# Substitutions in a minibinder against Salmonella MsgA

The target is the virulence protein MsgA from Salmonella typhi.

Target sequence: MFVELVYDKRNVEGLPGAREIILNELTKRVHQLFPDAQVKVKPMQANALNSDCTKTEKERLHRMLEEMFEEADMWLVAE

Starting binder sequence: NSEEEEEEEEEELSPELQKLVEESVKKLKEALKESDDEDEVMGEALNLLLRNMRRNIKDSEDWRKFARRVFREYRKLIKEKKAQQ

Co-folded model of the target and the binder:
Amino acid sequence: MFVELVYDKRNVEGLPGAREIILNELTKRVHQLFPDAQVKVKPMQANALNSDCTKTEKERLHRMLEEMFEEADMWLVAE
Amino acid sequence: NSEEEEEEEEEELSPELQKLVEESVKKLKEALKESDDEDEVMGEALNLLLRNMRRNIKDSEDWRKFARRVFREYRKLIKEKKAQQ
Repeated sequence: MFVELVYDKRNVEGLPGAREIILNELTKRVHQLFPDAQVKVKPMQANALNSDCTKTEKERLHRMLEEMFEEADMWLVAE
Repeated sequence: NSEEEEEEEEEELSPELQKLVEESVKKLKEALKESDDEDEVMGEALNLLLRNMRRNIKDSEDWRKFARRVFREYRKLIKEKKAQQ
């Protein structure tokens, strides 16, 4: 199983270490659902979520992502 | 009257926050015209949140209201698209 977030790097230009911050939080939360998943983030000029999840796994992943980003004020911050 | 266990209340949004939600929903509608892949549209939603978190919404309560509303509208749009197919 893999989960990859492709994000537009222009959205986080003012945040040092943004890639690592996002990767660390995404990895932590994905591993709570799928401990063996390979997790990647890719700063580009595009927006995508890529996964090989089944329908049931995808629904769990999407619910987690909603919760993760509802809480972004707590983790998407400079150290 | 019983306690509302979980009310899908329309939380009051400031006019500025309401406008940001409407702009985000418009972009999600555009993404759904181009893709039936829920992962791709979710990626678009997450990036709309990244954009607004860093630039337009600094208050934690406003952030949570914004994010909840955007994801609620996202789910409505997905459900409506499936019903039209």

Nothing here is measured: all structures and effects on binding are a model's predictions.

## Design 1

Together, p.Gly43Ala and p.Glu73Ile are predicted to be slightly beneficial relative to the starting binder, and this design becomes the reference. In binder helix 4, Ala43 rests against target Asn47 and Ala48, which glycine only grazes. Ile73 in helix 5, like the glutamate before it, makes no lasting contact, so the added methyl is a plausible but unproven cause.

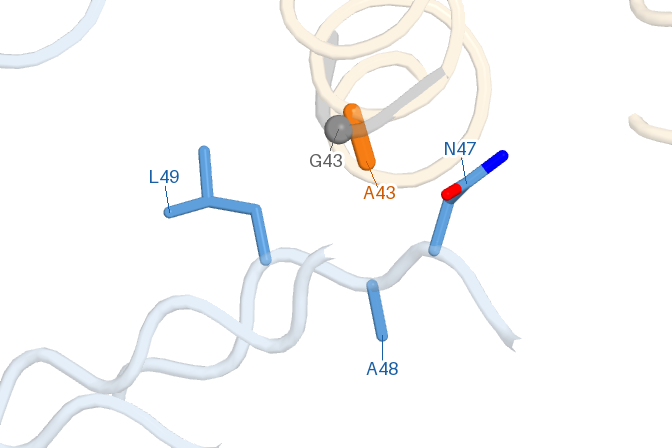
p.Gly43Ala beside target Asn47, Ala48 and Leu49, with the old side chain gray, the new one orange and target residues blue. In every panel, a dashed line is a polar contact in that particular model; the text goes by what most predictions agree on, which may be fewer bonds.

## Design 2

For p.Asn47Thr, p.Leu49Met and p.Arg68Tyr, the prediction is improved binding, and all three enter the reference. In helix 4, Thr47 keeps a hydrogen bond to target Asn47 but loses those to Asn11, while Met49 retains contact with target Phe69. Tyr68 in helix 5 stays peripheral. Binder Met42 and Leu50 gain contacts with target Leu65 and Tyr7, respectively, suggesting better hydrophobic seating.

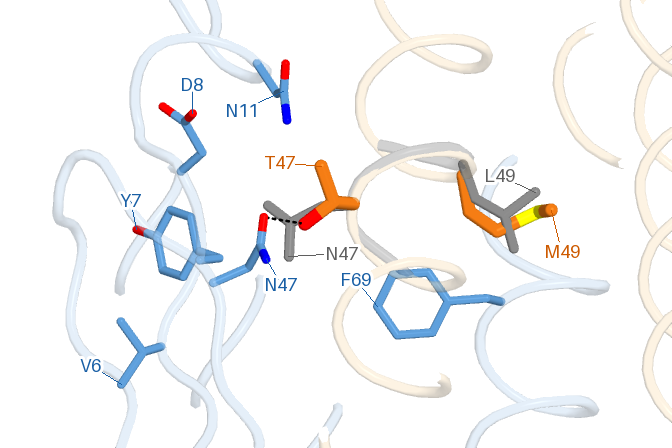
p.Asn47Thr and p.Leu49Met with target Tyr7, Asn11, Asn47 and Phe69.

## Design 3

With p.Thr47Asn, p.Met49Leu and p.Met53Phe, predicted binding worsens. Phe53 in helix 4 meets target Ala72, Asp73 and Leu76 as methionine does. However, binder Leu49 only skims target Phe69, and packing against target Leu65 and Tyr7 disappears, which may explain the decline.

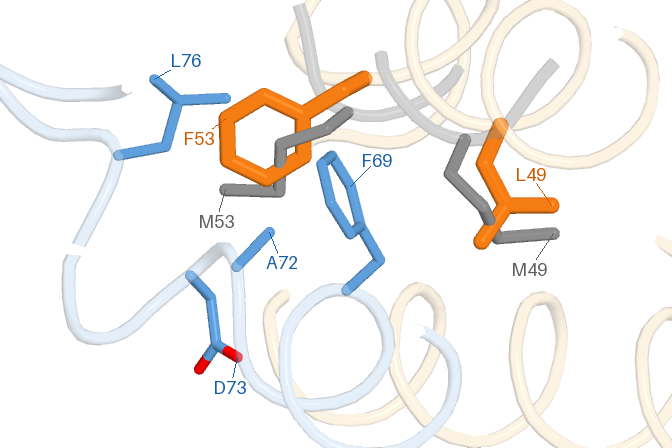
p.Met53Phe and p.Met49Leu with target Phe69, Ala72, Asp73 and Leu76.

## Design 4

Set against the reference, the p.Ala43Gly, p.Met49Leu and p.Tyr68Arg variant has far inferior computed binding. Binder positions 43 and 49 loosen their hold on target Asn47, Ala48 and Phe69, while position 68 remains marginal. Glycine may also destabilize the helix.

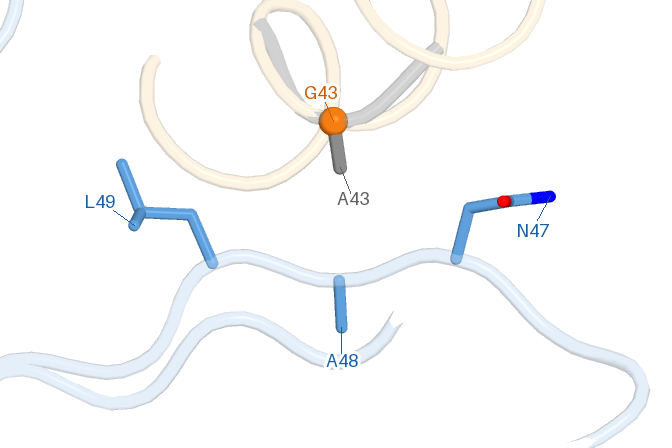
p.Ala43Gly with target Asn47, Ala48 and Leu49.

## Design 5

Introducing p.Arg51Tyr and p.Arg54Gly is expected to make the binder grip less tightly. In helix 4, Tyr51 replaces a hydrogen bond to target Asn11 with simple packing. Gly54 gives up arginine's contacts with target Val12 and Leu15, probably leaving these nonpolar residues less covered.

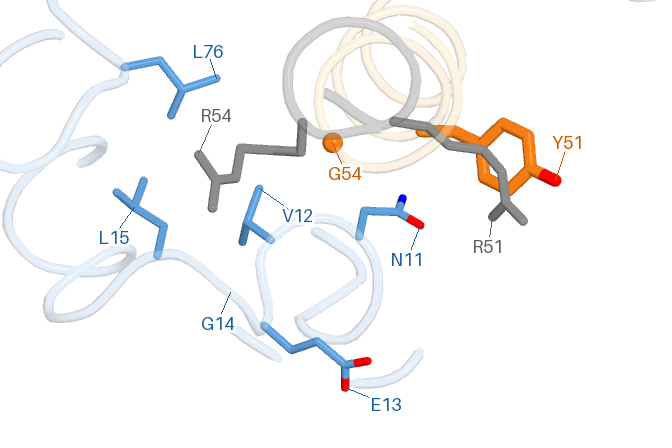
p.Arg54Gly and p.Arg51Tyr with target Asn11, Val12 and Leu15.

## Design 6

With p.Met49Gly, p.Ser60His and p.Lys82Tyr, modelled binding deteriorates sharply. In helix 5, His60 preserves the hydrogen bond to target Asp73, and position 82 hardly reaches the target. The likelier cause is Gly49, which has no side chain to cover target Phe69.

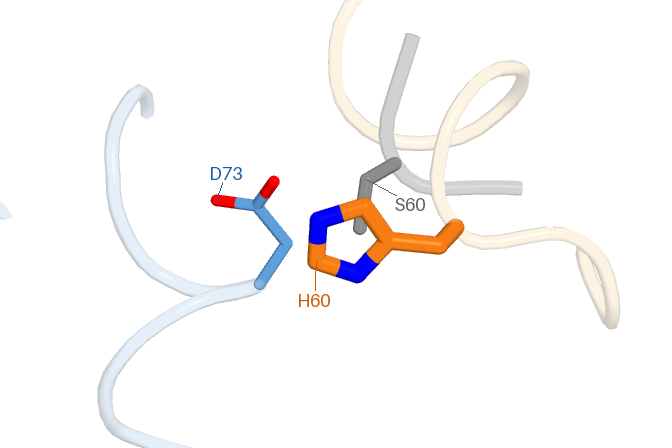
p.Ser60His with target Asp73.

## Design 7

The pair p.Asp39Thr and p.Phe71Lys is predicted to be strongly detrimental. Thr39 in helix 4 loses the salt bridge to target Lys58. Lys71 in helix 5 pairs with target Glu70 but abandons Phe69, and the new ion pair apparently cannot offset these losses.

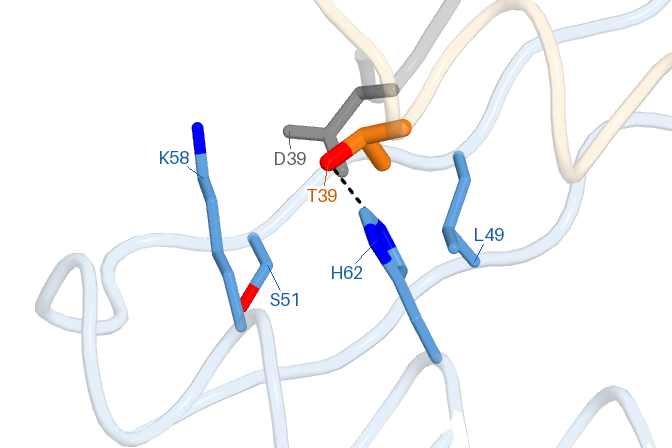
p.Asp39Thr with target Leu49, Lys58 and His62.

## Design 8

For p.Tyr74Arg and p.Arg75His in helix 5, the prediction is weakened binding. Arg74 gains a hydrogen bond to target His62 and a salt bridge to Glu66, while His75 trades its own Glu66 salt bridge for a hydrogen bond. The positive charge may be better placed at position 75.

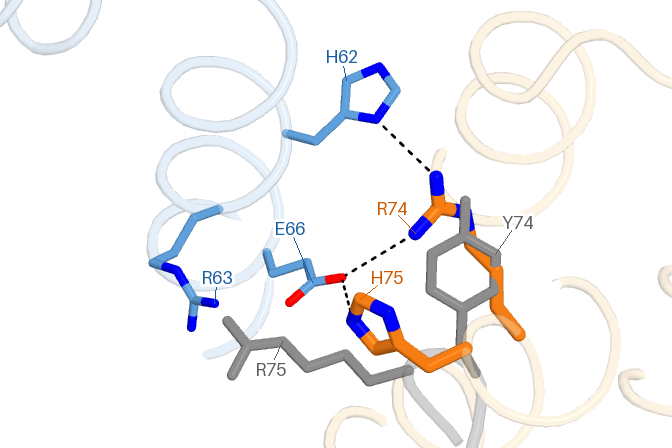
p.Arg75His and p.Tyr74Arg with target His62, Arg63 and Glu66.

## Design 9

After p.Glu38Ser and p.Arg75Leu, predicted binding is much worse. In the reference, binder Glu38 merely brushes target His62, whereas Arg75 forms a salt bridge with target Glu66. Leucine cannot supply that charge, but the new complex is too uncertain for its contacts to be interpreted.

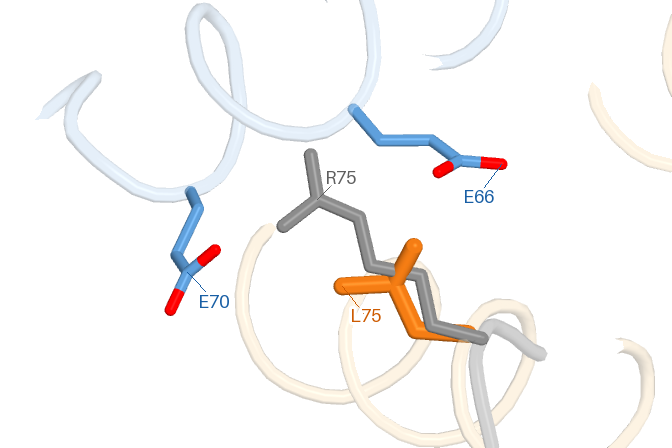
p.Arg75Leu with target Glu66 and Glu70, the old binder overlaid on the new pose.

## Design 10

The p.Ser60Arg, p.Trp63Lys and p.Ala67Tyr variant is computed to bind far less well than the reference. In helix 5, Arg60 loses target Asp73, and Lys63 touches only target Val77. Tyr67 takes over tryptophan's hydrogen bonds to the target backbone at Phe69 and Glu70, but the binder shifts and its Asp39 salt bridge breaks. Relocating the aromatic ring may force this movement.

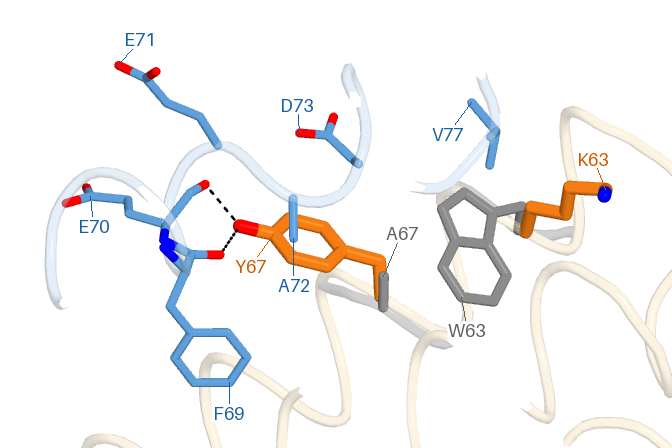
p.Ala67Tyr and p.Trp63Lys with target Phe69, Glu70, Asp73 and Val77, the old binder overlaid on the new pose.

## Design 11

Combining p.Ser60Gln and p.Lys82His is expected to loosen binding. Gln60 still touches target Asp73 but lacks serine's hydrogen bond, and His82 loses a faint contact with target Glu59. The missing hydrogen bond is the more plausible cost.

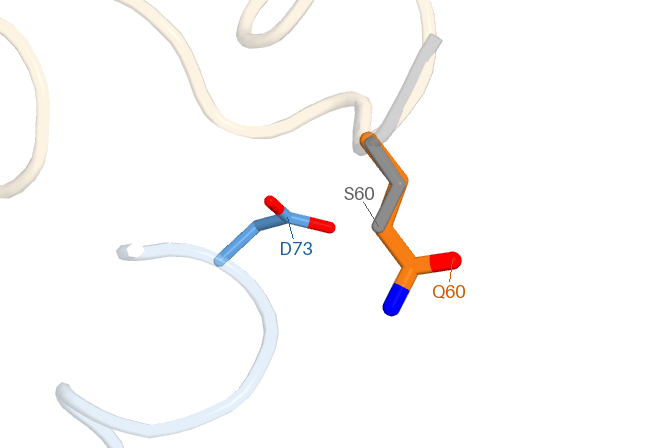
p.Ser60Gln with target Asp73.

## Design 12

With p.Leu50His and p.Phe71Asn, modelled binding deteriorates greatly. Both original side chains lie against target Phe69, and neither polar replacement does. The binder shifts, placing His50 near target Val12, Ile22 and Leu76, while Asn71 hydrogen-bonds to the backbone of target Glu66. Phe69 appears to need nonpolar partners.

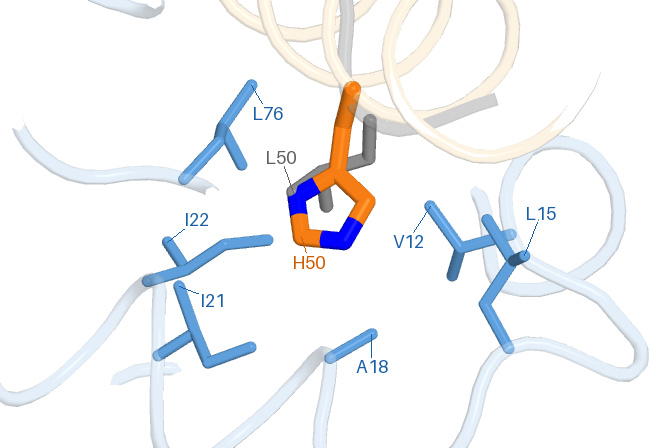
p.Leu50His with target Val12, Ile21, Ile22 and Leu76, the old binder overlaid on the new pose.

## Design 13

Together, p.Asp36Pro, p.Met42Phe and p.Glu44Ser are predicted to be highly detrimental. Loop position 36 stays off the target, Phe42 keeps methionine's partners, and Ser44 gains a hydrogen bond to target Asn47. Binder Arg54 loses some packing, but the contacts do not explain so large a decline.

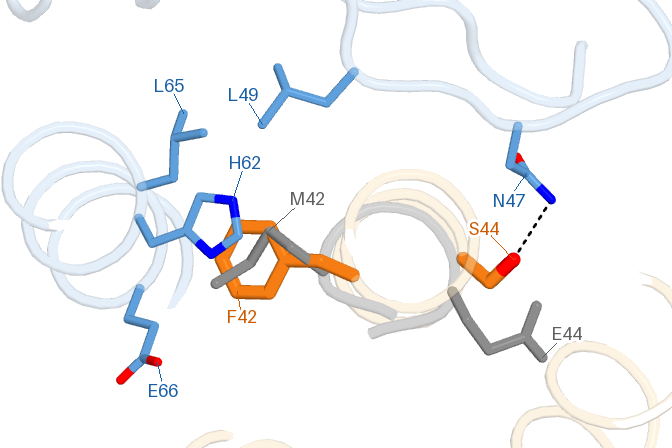
p.Met42Phe and p.Glu44Ser with target Asn47, Leu49, His62 and Leu65.

## Design 14

For p.Asp39Phe and p.Met42Asp, the prediction is greatly weakened binding. Phe39 touches more of the target but forfeits the salt bridge to its Lys58. Asp42 leaves target Leu49 and Leu65 and sits near target Glu66, probably exchanging hydrophobic burial for charge repulsion.

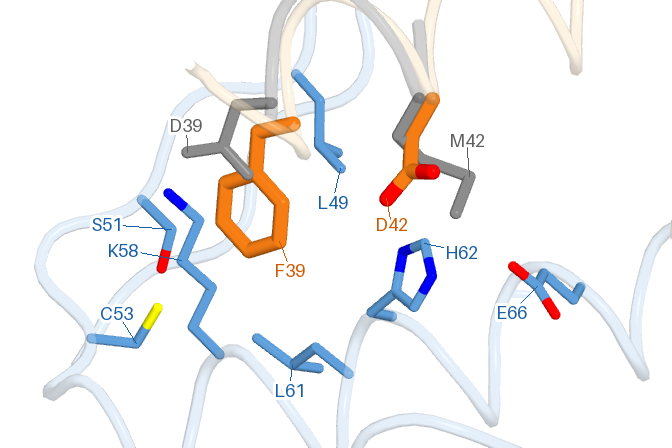
p.Asp39Phe and p.Met42Asp with target Leu49, Lys58, His62 and Glu66.

## Design 15

With p.Leu50Val and p.Arg54Trp, predicted binding worsens. The shorter Val50 keeps target Phe69 but no longer reaches Tyr7. Trp54 still covers target Val12 and Leu15, though without arginine's charge. Either change could be responsible.

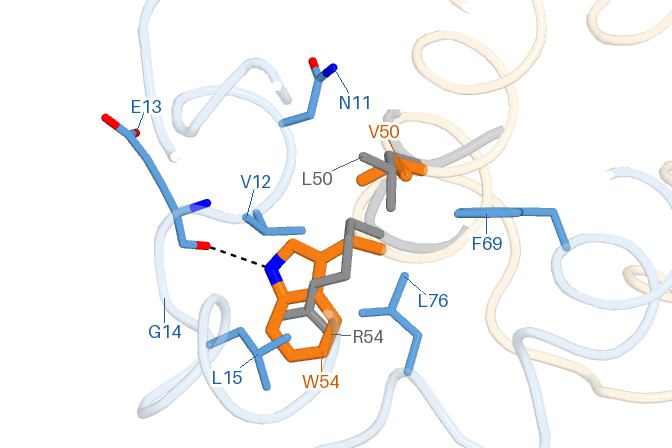
p.Arg54Trp and p.Leu50Val with target Val12, Leu15 and Phe69.

## Design 16

Against the reference, the p.Met42Ser, p.Arg54His and p.Arg75Glu variant has far inferior computed binding. No reliable arrangement of the complex emerges. Judging from the old contacts, Ser42 would sacrifice packing with target Leu49 and Leu65, His54 would have less reach, and Glu75 could repel target Glu66.

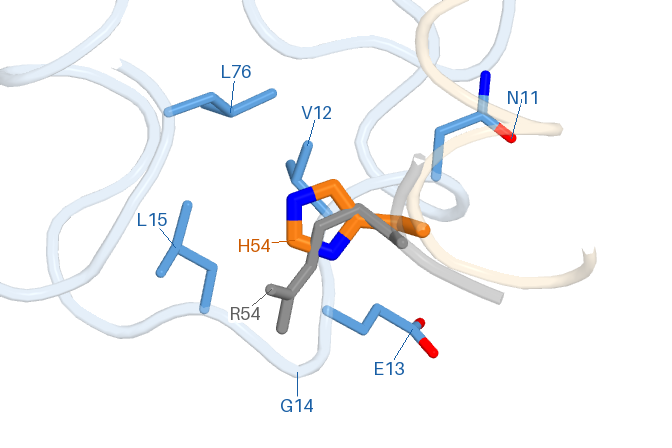
p.Arg54His with target Asn11, Val12 and Leu15.

## Design 17

Introducing p.Lys19Arg and p.Met53Arg is expected to tighten binding, and both enter the reference. Arg53 keeps methionine's contacts with target Ala72, Asp73 and Leu76, adds Ala78, and hydrogen-bonds to the Leu76 backbone. Its long stem and polar tip probably account for the gain, since position 19 in helix 3 stays off the target, although neither is tested alone.

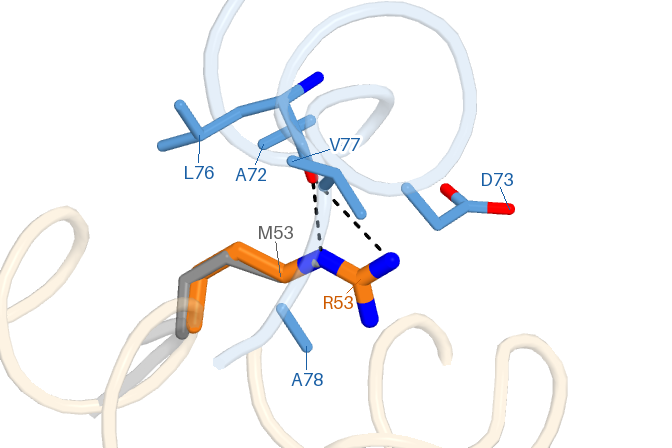
p.Met53Arg with target Ala72, Asp73, Leu76 and Ala78.

## Design 18

With p.Leu50Val, p.Arg51Ile and p.Ala67Tyr, modelled binding deteriorates sharply. Val50 exchanges target Tyr7 and Asn11 for Ile22 and Leu76, and Ile51 loses the hydrogen bond to target Asn11. Tyr67 adds contacts with target Glu66 and Phe69, yet binder Met42 leaves target Leu49 and Leu65, suggesting a disturbed fit.

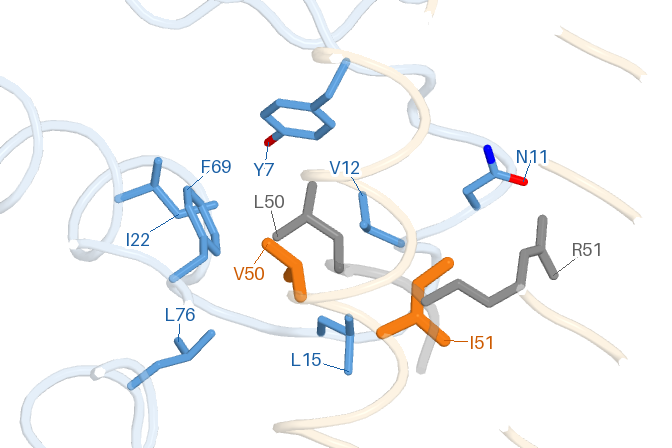
p.Leu50Val and p.Arg51Ile with target Tyr7, Asn11, Ile22 and Phe69.

## Final design and target preferences

Design 17 is the best overall, with a confidently modelled interface and far better predicted binding than the start. It carries p.Lys19Arg, p.Gly43Ala, p.Asn47Thr, p.Leu49Met, p.Met53Arg, p.Arg68Tyr and p.Glu73Ile.

Final binder sequence: NSEEEEEEEEEELSPELQRLVEESVKKLKEALKESDDEDEVMAEALTLMLRNRRRNIKDSEDWRKFAYRVFRIYRKLIKEKKAQQ

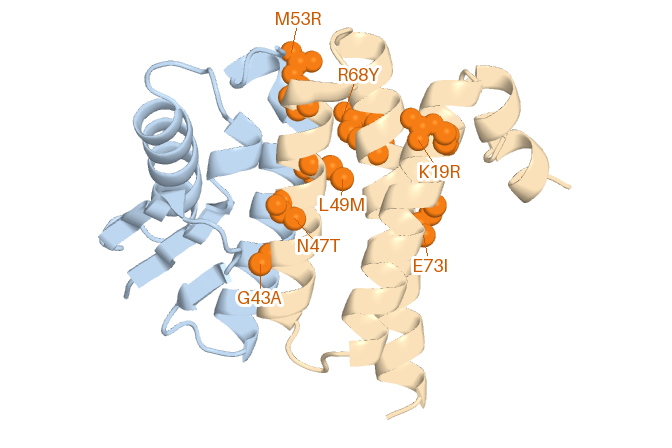
The final complex, with the target pale blue, the binder pale orange and side chains that differ from the start as orange spheres.

The predictions favor a nonpolar center on binder helices 4 and 5: Met42 against target Leu49 and Leu65, and Leu46, Met49, Leu50 and Phe71 around target Phe69. Compact Ala43 and Thr47 suit the surface at target Asn47.

Around this center, they favor complementary charges, with binder Asp39, Arg64 and Arg75 facing target Lys58, Asp73 and Glu66, respectively. Hydrogen bonds run from binder Ser60 to target Asp73, from Arg51 to target Asn11, and from Arg53, Arg54 and Trp63 to the target backbone.

The predictions disfavor designs with glycine in helix 4, polar replacements in the center, valine at position 50, tyrosine at position 67, or lost charges at positions 39 and 75. Because the substitutions come in groups, each single-position preference remains an inference.